Designing a minibinder for an Actinophytocola subtilisin inhibitor domain

The binder covers a helix and neighboring loops on its target, a subtilisin inhibitor domain-containing protein from Actinophytocola. This surface mixes exposed backbone and polar groups with hydrophobic side chains. Every structure and outcome here is computed, and none is measured at the bench.

Target sequence, possibly one domain of the protein: MNLTRIGGALLAAALPFAVTGVASASTSTSLTLTLSSPDGVEEVVELECDPPGGSHPNAKSACVELHMAQGDFDKLADHQPSASCTMEYRPLTAEARGTWHGNPADWRHEFGNDCTLRAATGSVFRF

Starting binder, 64 residues: HHHHHHHSSNSDDEEEEALRRMYRNFRDKYRKSGGGGDDDEEAERLLRLIQKYLQDFDDSQQQQ

In silico complex, binder last:
Amino acid sequence: MNLTRIGGALLAAALPFAVTGVASASTSTSLTLTLSSPDGVEEVVELECDPPGGSHPNAKSACVELHMAQGDFDKLADHQPSASCTMEYRPLTAEARGTWHGNPADWRHEFGNDCTLRAATGSVFRF
Amino acid sequence: HHHHHHHSSNSDDEEEEALRRMYRNFRDKYRKSGGGGDDDEEAERLLRLIQKYLQDFDDSQQQQ
């Protein structure tokens, strides 16, 4: 029986080309950070990491803090100095949306005032 | 009640101070833990990154 034909279907010819070098170039980080208040004031910046960039005025320190928290915005507080905040109630909502190291990021948290926001988020929402 | 428009040398000074504080605190934490493991490798990369950013501030001081 003549069926052990090693069908030399060598697809190897088509694949080794320029494809692989591009897709693994980096894991992207691109975040839209928003601070808003009930009064309708809204501030928005873009933050990029690795390398740091965007419109964020403190992009380098914000990216370092996010690296420390491994992209978990709830863990940003773990790396901040202790702070004593007033009891003043002037609420702010902080939002982050986009991509952290190629993964979707979607986070929102309301803070009672700017002091508690700063104590919890450091430089990431300092804009 | 201060709102900061973080564009200018003031923003750079605040960012430099934050990076120096983070470097010291992060470095001291890992010294006390004794090192080892995967967390140490990532911590060393982060410390080198902070140093690189701090060097950028030192270099730009000449061009204010």

The binder's first helix lays E15, L19, M22 and F26 along the target, and its second adds L46, I50, Y53, D56 and F57. Each variant applies binder edits to the reference, the best design so far, and is compared with it.

What does H6W+E15V+A18L do?

Prediction: The variant ranks far worse, and the model cannot place it reliably. Binder E15 hydrogen-bonds to the backbone of target A59, K60 and S61, which valine's side chain cannot do. That loss is a plausible cause, though the edits also enlarge A18, near target S61 and S123, and H6, in a loop without lasting contact.

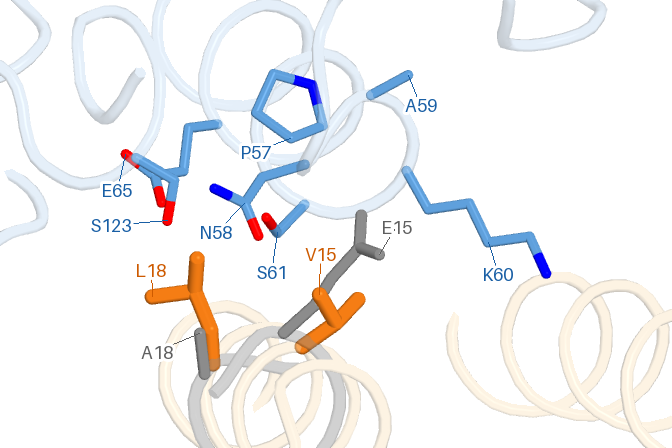
E15V and A18L overlaid on the reference pose near target N58, K60, S61 and S123, with old side chains gray, new ones orange and target residues blue. Here and below, any dashes link polar atoms that lie close in one sampled model; the discussion ignores those that don't recur across predictions.

How does E14D+E15L fare?

Prediction: It is much less likely to bind, by the model, and has no dependable placement. Binder E14 only grazes target R126 and keeps its charge as aspartate, so suspicion falls on leucine removing the hydrogen-bonding group at 15.

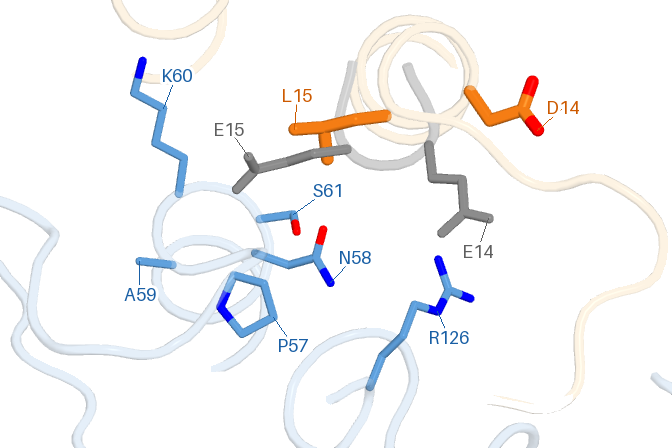
E15L and E14D overlaid on the reference pose near target N58, K60, S61 and R126.

What about L49M?

Prediction: The ranking is about the same. On the second helix, methionine rests against target H67, which leucine only brushes, but the added contact brings no clear gain.

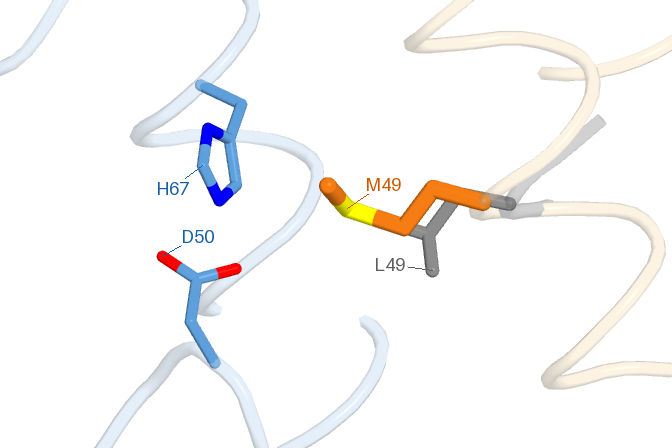
L49M beside target D50 and H67.

What follows from E15A+L46W?

Prediction: The pair is expected to hurt greatly, leaving the binder's position uncertain. Alanine removes the side-chain hydrogen bonds at 15, while tryptophan may crowd the spot where L46 meets target H67 and M68. Either could be responsible.

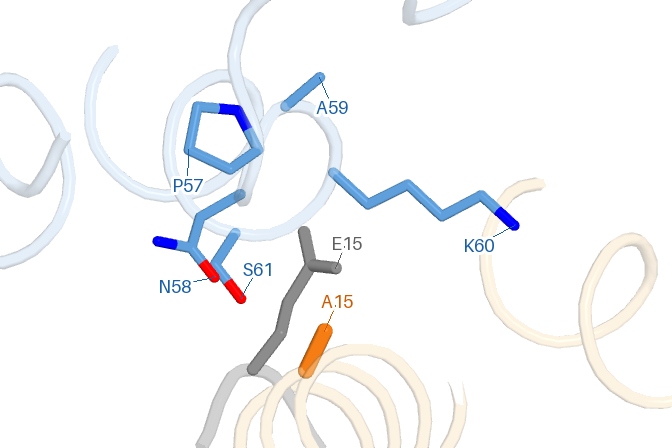
E15A beside target P57, N58, A59, K60 and S61.

How does E15D+L49M compare?

Prediction: It ranks better and becomes the reference. D15 keeps the hydrogen bonds to the backbone of target A59, K60 and S61, and adds bonds to N58 and the S61 side chain. Binder M49 touches target V64 and H67, while binder D56 loses its salt bridge to K60.

Since L49M alone changes little, aspartate probably drives the gain. The first turn of a helix exposes backbone NH groups, and the shorter acid may cap this target helix more neatly.

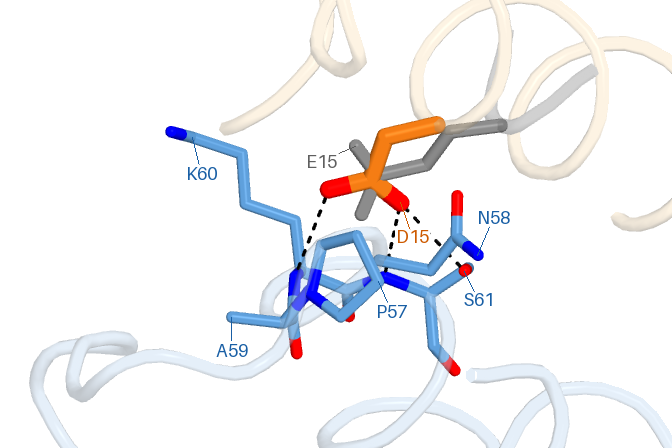
E15D beside target N58, A59, K60 and S61.

What happens with E14I?

Prediction: This edit is predicted to destabilize the complex severely, and no reliable arrangement emerges. Binder E14 makes only glancing contact with target N58, so the contacts do not explain the result. Losing a charge or adding a branched side chain beside D15 may matter.

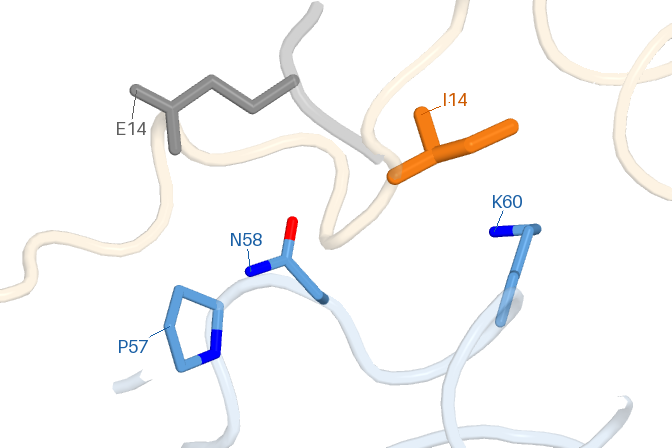
E14I overlaid on the reference pose near target P57, N58 and K60.

Where does R45E+I50V+F57E land?

Prediction: It lands far below the reference, with its placement in doubt. Binder R45 has no lasting target contact, but I50 lies against target V64 and F57 against K60. Shrinking one hydrophobic side chain and charging the other may undermine the second helix's fit.

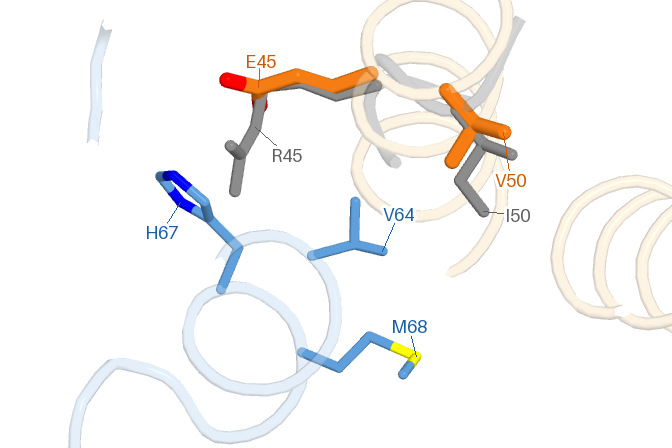
I50V and R45E with target V64, H67 and M68.

And R45V+F57L?

Prediction: The ranking is far worse. L57 still touches target K60 and position 45 stays out of contact, but binder D15 loses its bond to the A59 backbone. Leucine may support the area less well than an aromatic ring, or valine may weaken the binder's helix.

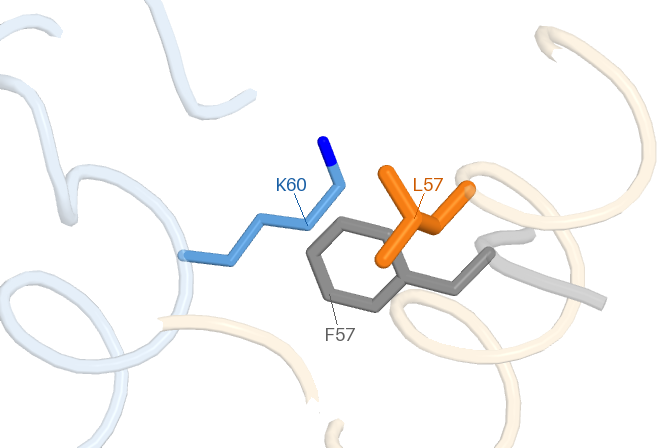
F57L beside target K60.

What is the effect of S11A+D15E+K29V?

Prediction: Together they are expected to hurt. Glutamate keeps the backbone bonds to target A59, K60 and S61 but lacks aspartate's extra ones. Binder position 11 leaves target P57, M49 leaves V64, and position 29 stays out of contact. The result fits a preference for aspartate without isolating it.

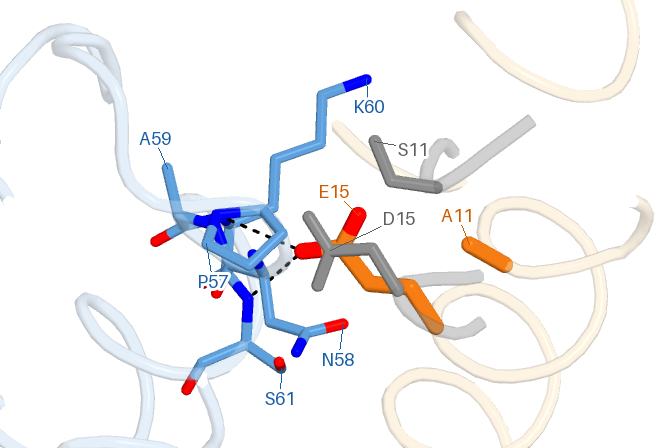
D15E and S11A beside target P57, N58, K60 and S61.

What does M22L bring?

Prediction: It is predicted to stabilize the complex and is carried forward. Leucine keeps methionine's contacts with target S61, V64 and E65 and also reaches M68. Its branched, less flexible side chain probably fits this largely hydrophobic patch more snugly.

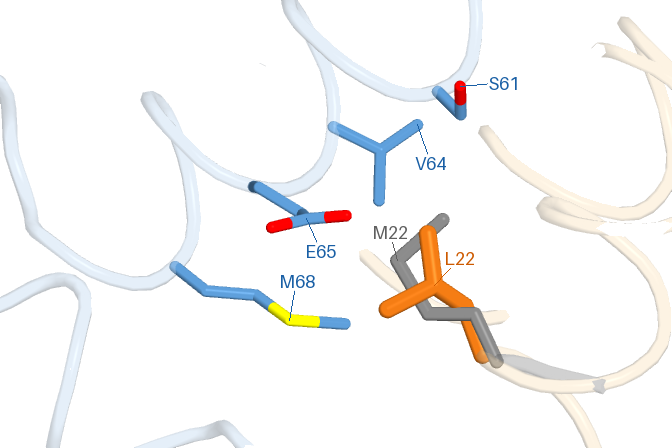
M22L beside target S61, V64, E65 and M68.

How does S11A do by itself?

Prediction: The ranking hardly moves, and the reference stays. Alanine touches target P57 as serine does, so the hydroxyl seems dispensable here.

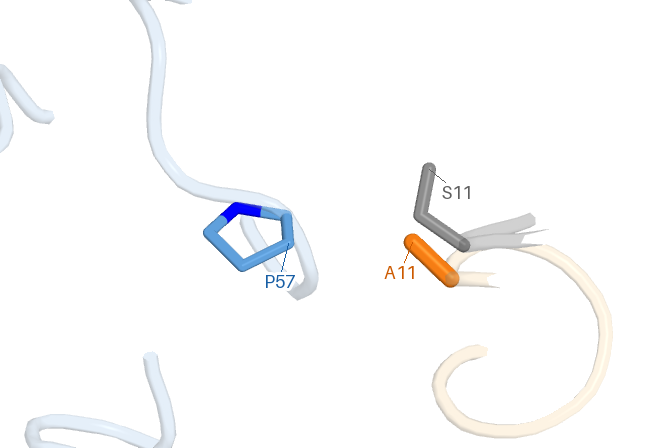
S11A beside target P57.

What comes of N25M+F26Q+D58E?

Prediction: This variant is more likely to bind, by the model, and takes over as the reference. Binder M25 reaches target H79, where asparagine has no lasting contact. Q26 lies against M68 as phenylalanine does, and position 58 stays off the target. The new contact is a plausible source of the gain, but no edit is tested alone.

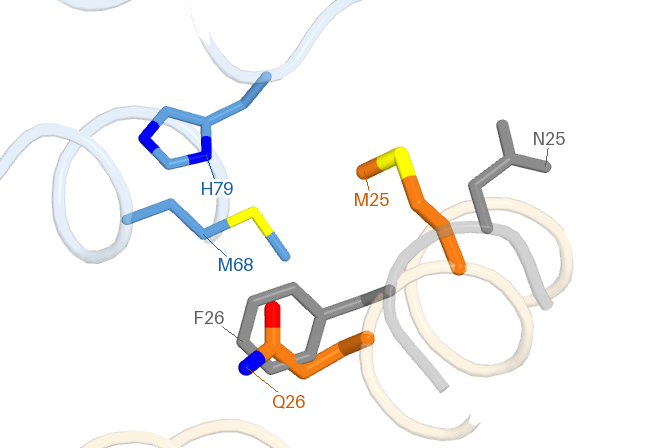
N25M and F26Q beside target M68 and H79.

What about H7N?

Prediction: It ranks about level and is not adopted. Neither side chain at this binder loop position makes lasting contact with the target.

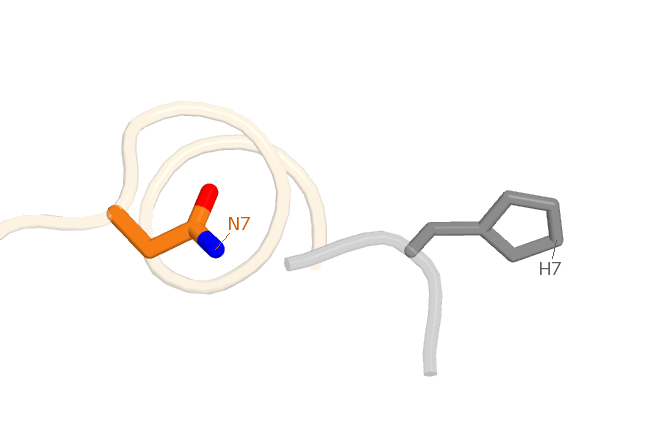
H7N, with the old binder overlaid on the new pose and no target residue close enough to draw.

How does L46Y+I50S fare?

Prediction: Binding looks far less likely to the model, which finds no trustworthy placement. Binder L46 and I50 cover target H67, M68 and V64. Tyrosine may be too bulky for this surface, serine too small and polar, or both.

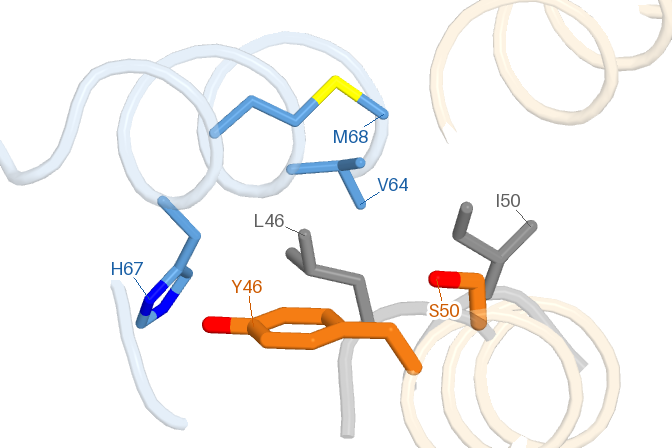
L46Y and I50S overlaid on the reference pose near target V64, H67 and M68.

What does L19F do?

Prediction: It is expected to hurt badly, and the binder's position becomes uncertain. Binder L19 nestles against target K60, S61 and V64, one turn from D15. Phenylalanine is also hydrophobic, so its larger, rigid ring is the likely problem.

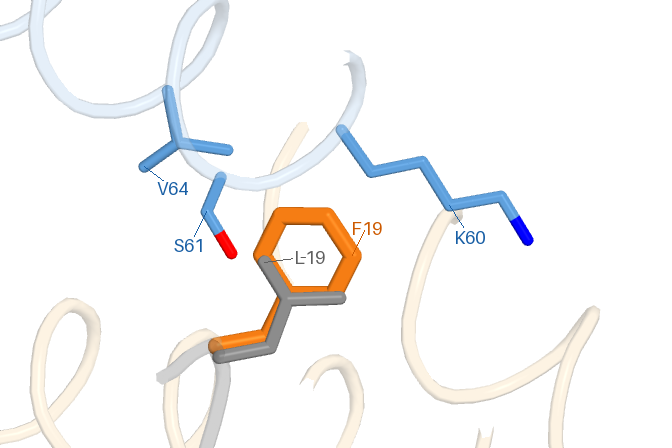
L19F beside target K60, S61 and V64.

How does S11A+L22M+E42A compare?

Prediction: It ranks worse. Alanines remove the hydrogen bonds from binder S11 to the target P57 backbone and from binder E42 to target Q70. M22 touches the same residues as leucine, but binder M25, L46 and M49 lose contact with target H79, H67 and V64, respectively. This agrees with the earlier preference for L22, though the lost bonds may contribute.

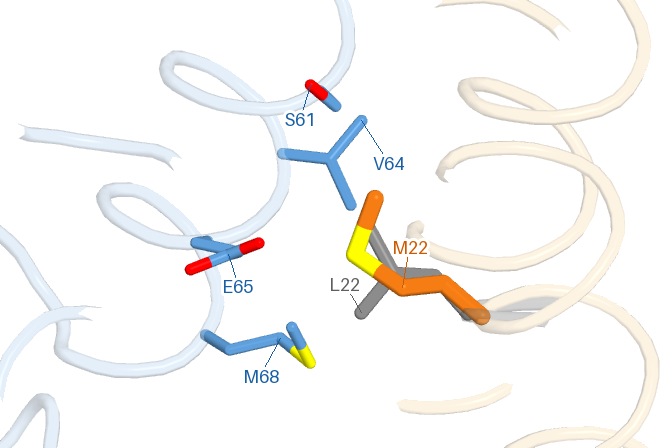
L22M beside target S61, V64, E65 and M68.

What happens with D15Y?

Prediction: The complex is predicted to be strongly destabilized, with no dependable arrangement. Tyrosine is bulky and uncharged, and probably cannot reproduce aspartate's hydrogen bonds to target N58 through S61. This single edit supports the importance of a compact acid here.

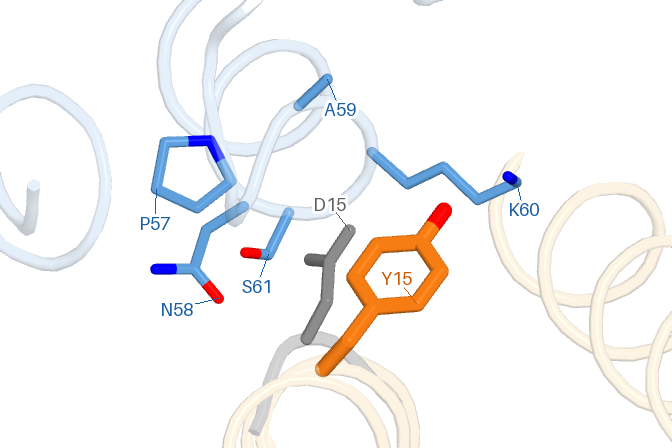
D15Y overlaid on the reference pose near target N58, A59, K60 and S61.

What follows from K29E?

Prediction: The ranking is essentially unchanged, and the edit is not kept. Binder K29 only skims target H79, and glutamate makes no lasting contact. Binder L19 also loses touch with target V64, without a clear penalty.

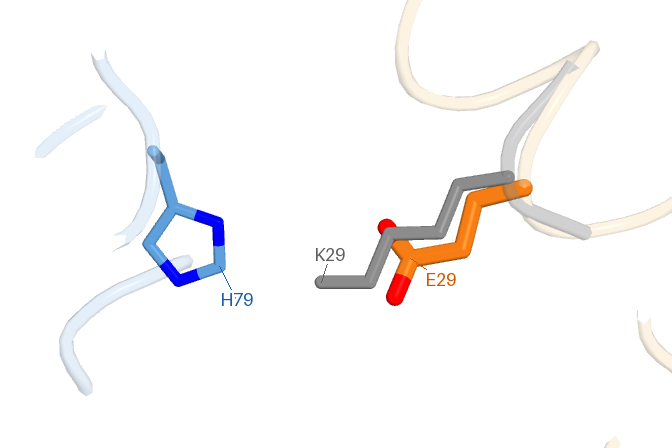
K29E near target H79.

The best design overall carries E15D+M22L+N25M+F26Q+L49M+D58E. It ranks far better than the start, and the model is confident in its interface.

Final binder: HHHHHHHSSNSDDEDEEALRRLYRMQRDKYRKSGGGGDDDEEAERLLRMIQKYLQDFEDSQQQQ

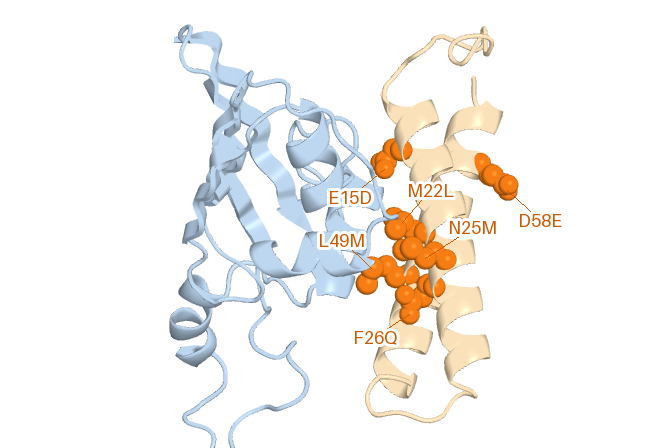
The final complex, with the target pale blue, the binder pale orange and side chains that differ from the start as orange spheres.

What does this target want from a binder?

The predictions favor an acid at binder position 15, preferably aspartate, to hydrogen-bond with target N58 through S61. Along the target helix they favor medium-sized hydrophobic side chains: leucine at 19 and 22, and, on evidence from combined edits, L46 and I50. Binder Y53, never edited, and F57 lie against target K60. M25 near target H79, Q26 on M68 and M49 on V64 and H67 belong to favored combinations, but none shows a benefit alone. Positions 7, 11 and 29 tolerate the single edits tried.

The predictions argue against a nonpolar or aromatic residue at 15, phenylalanine at 19, and isoleucine at 14 despite that position's slight contact. They also advise caution with large rings at 46, smaller side chains at 50 and loss of the ring at 57, each seen only alongside other edits.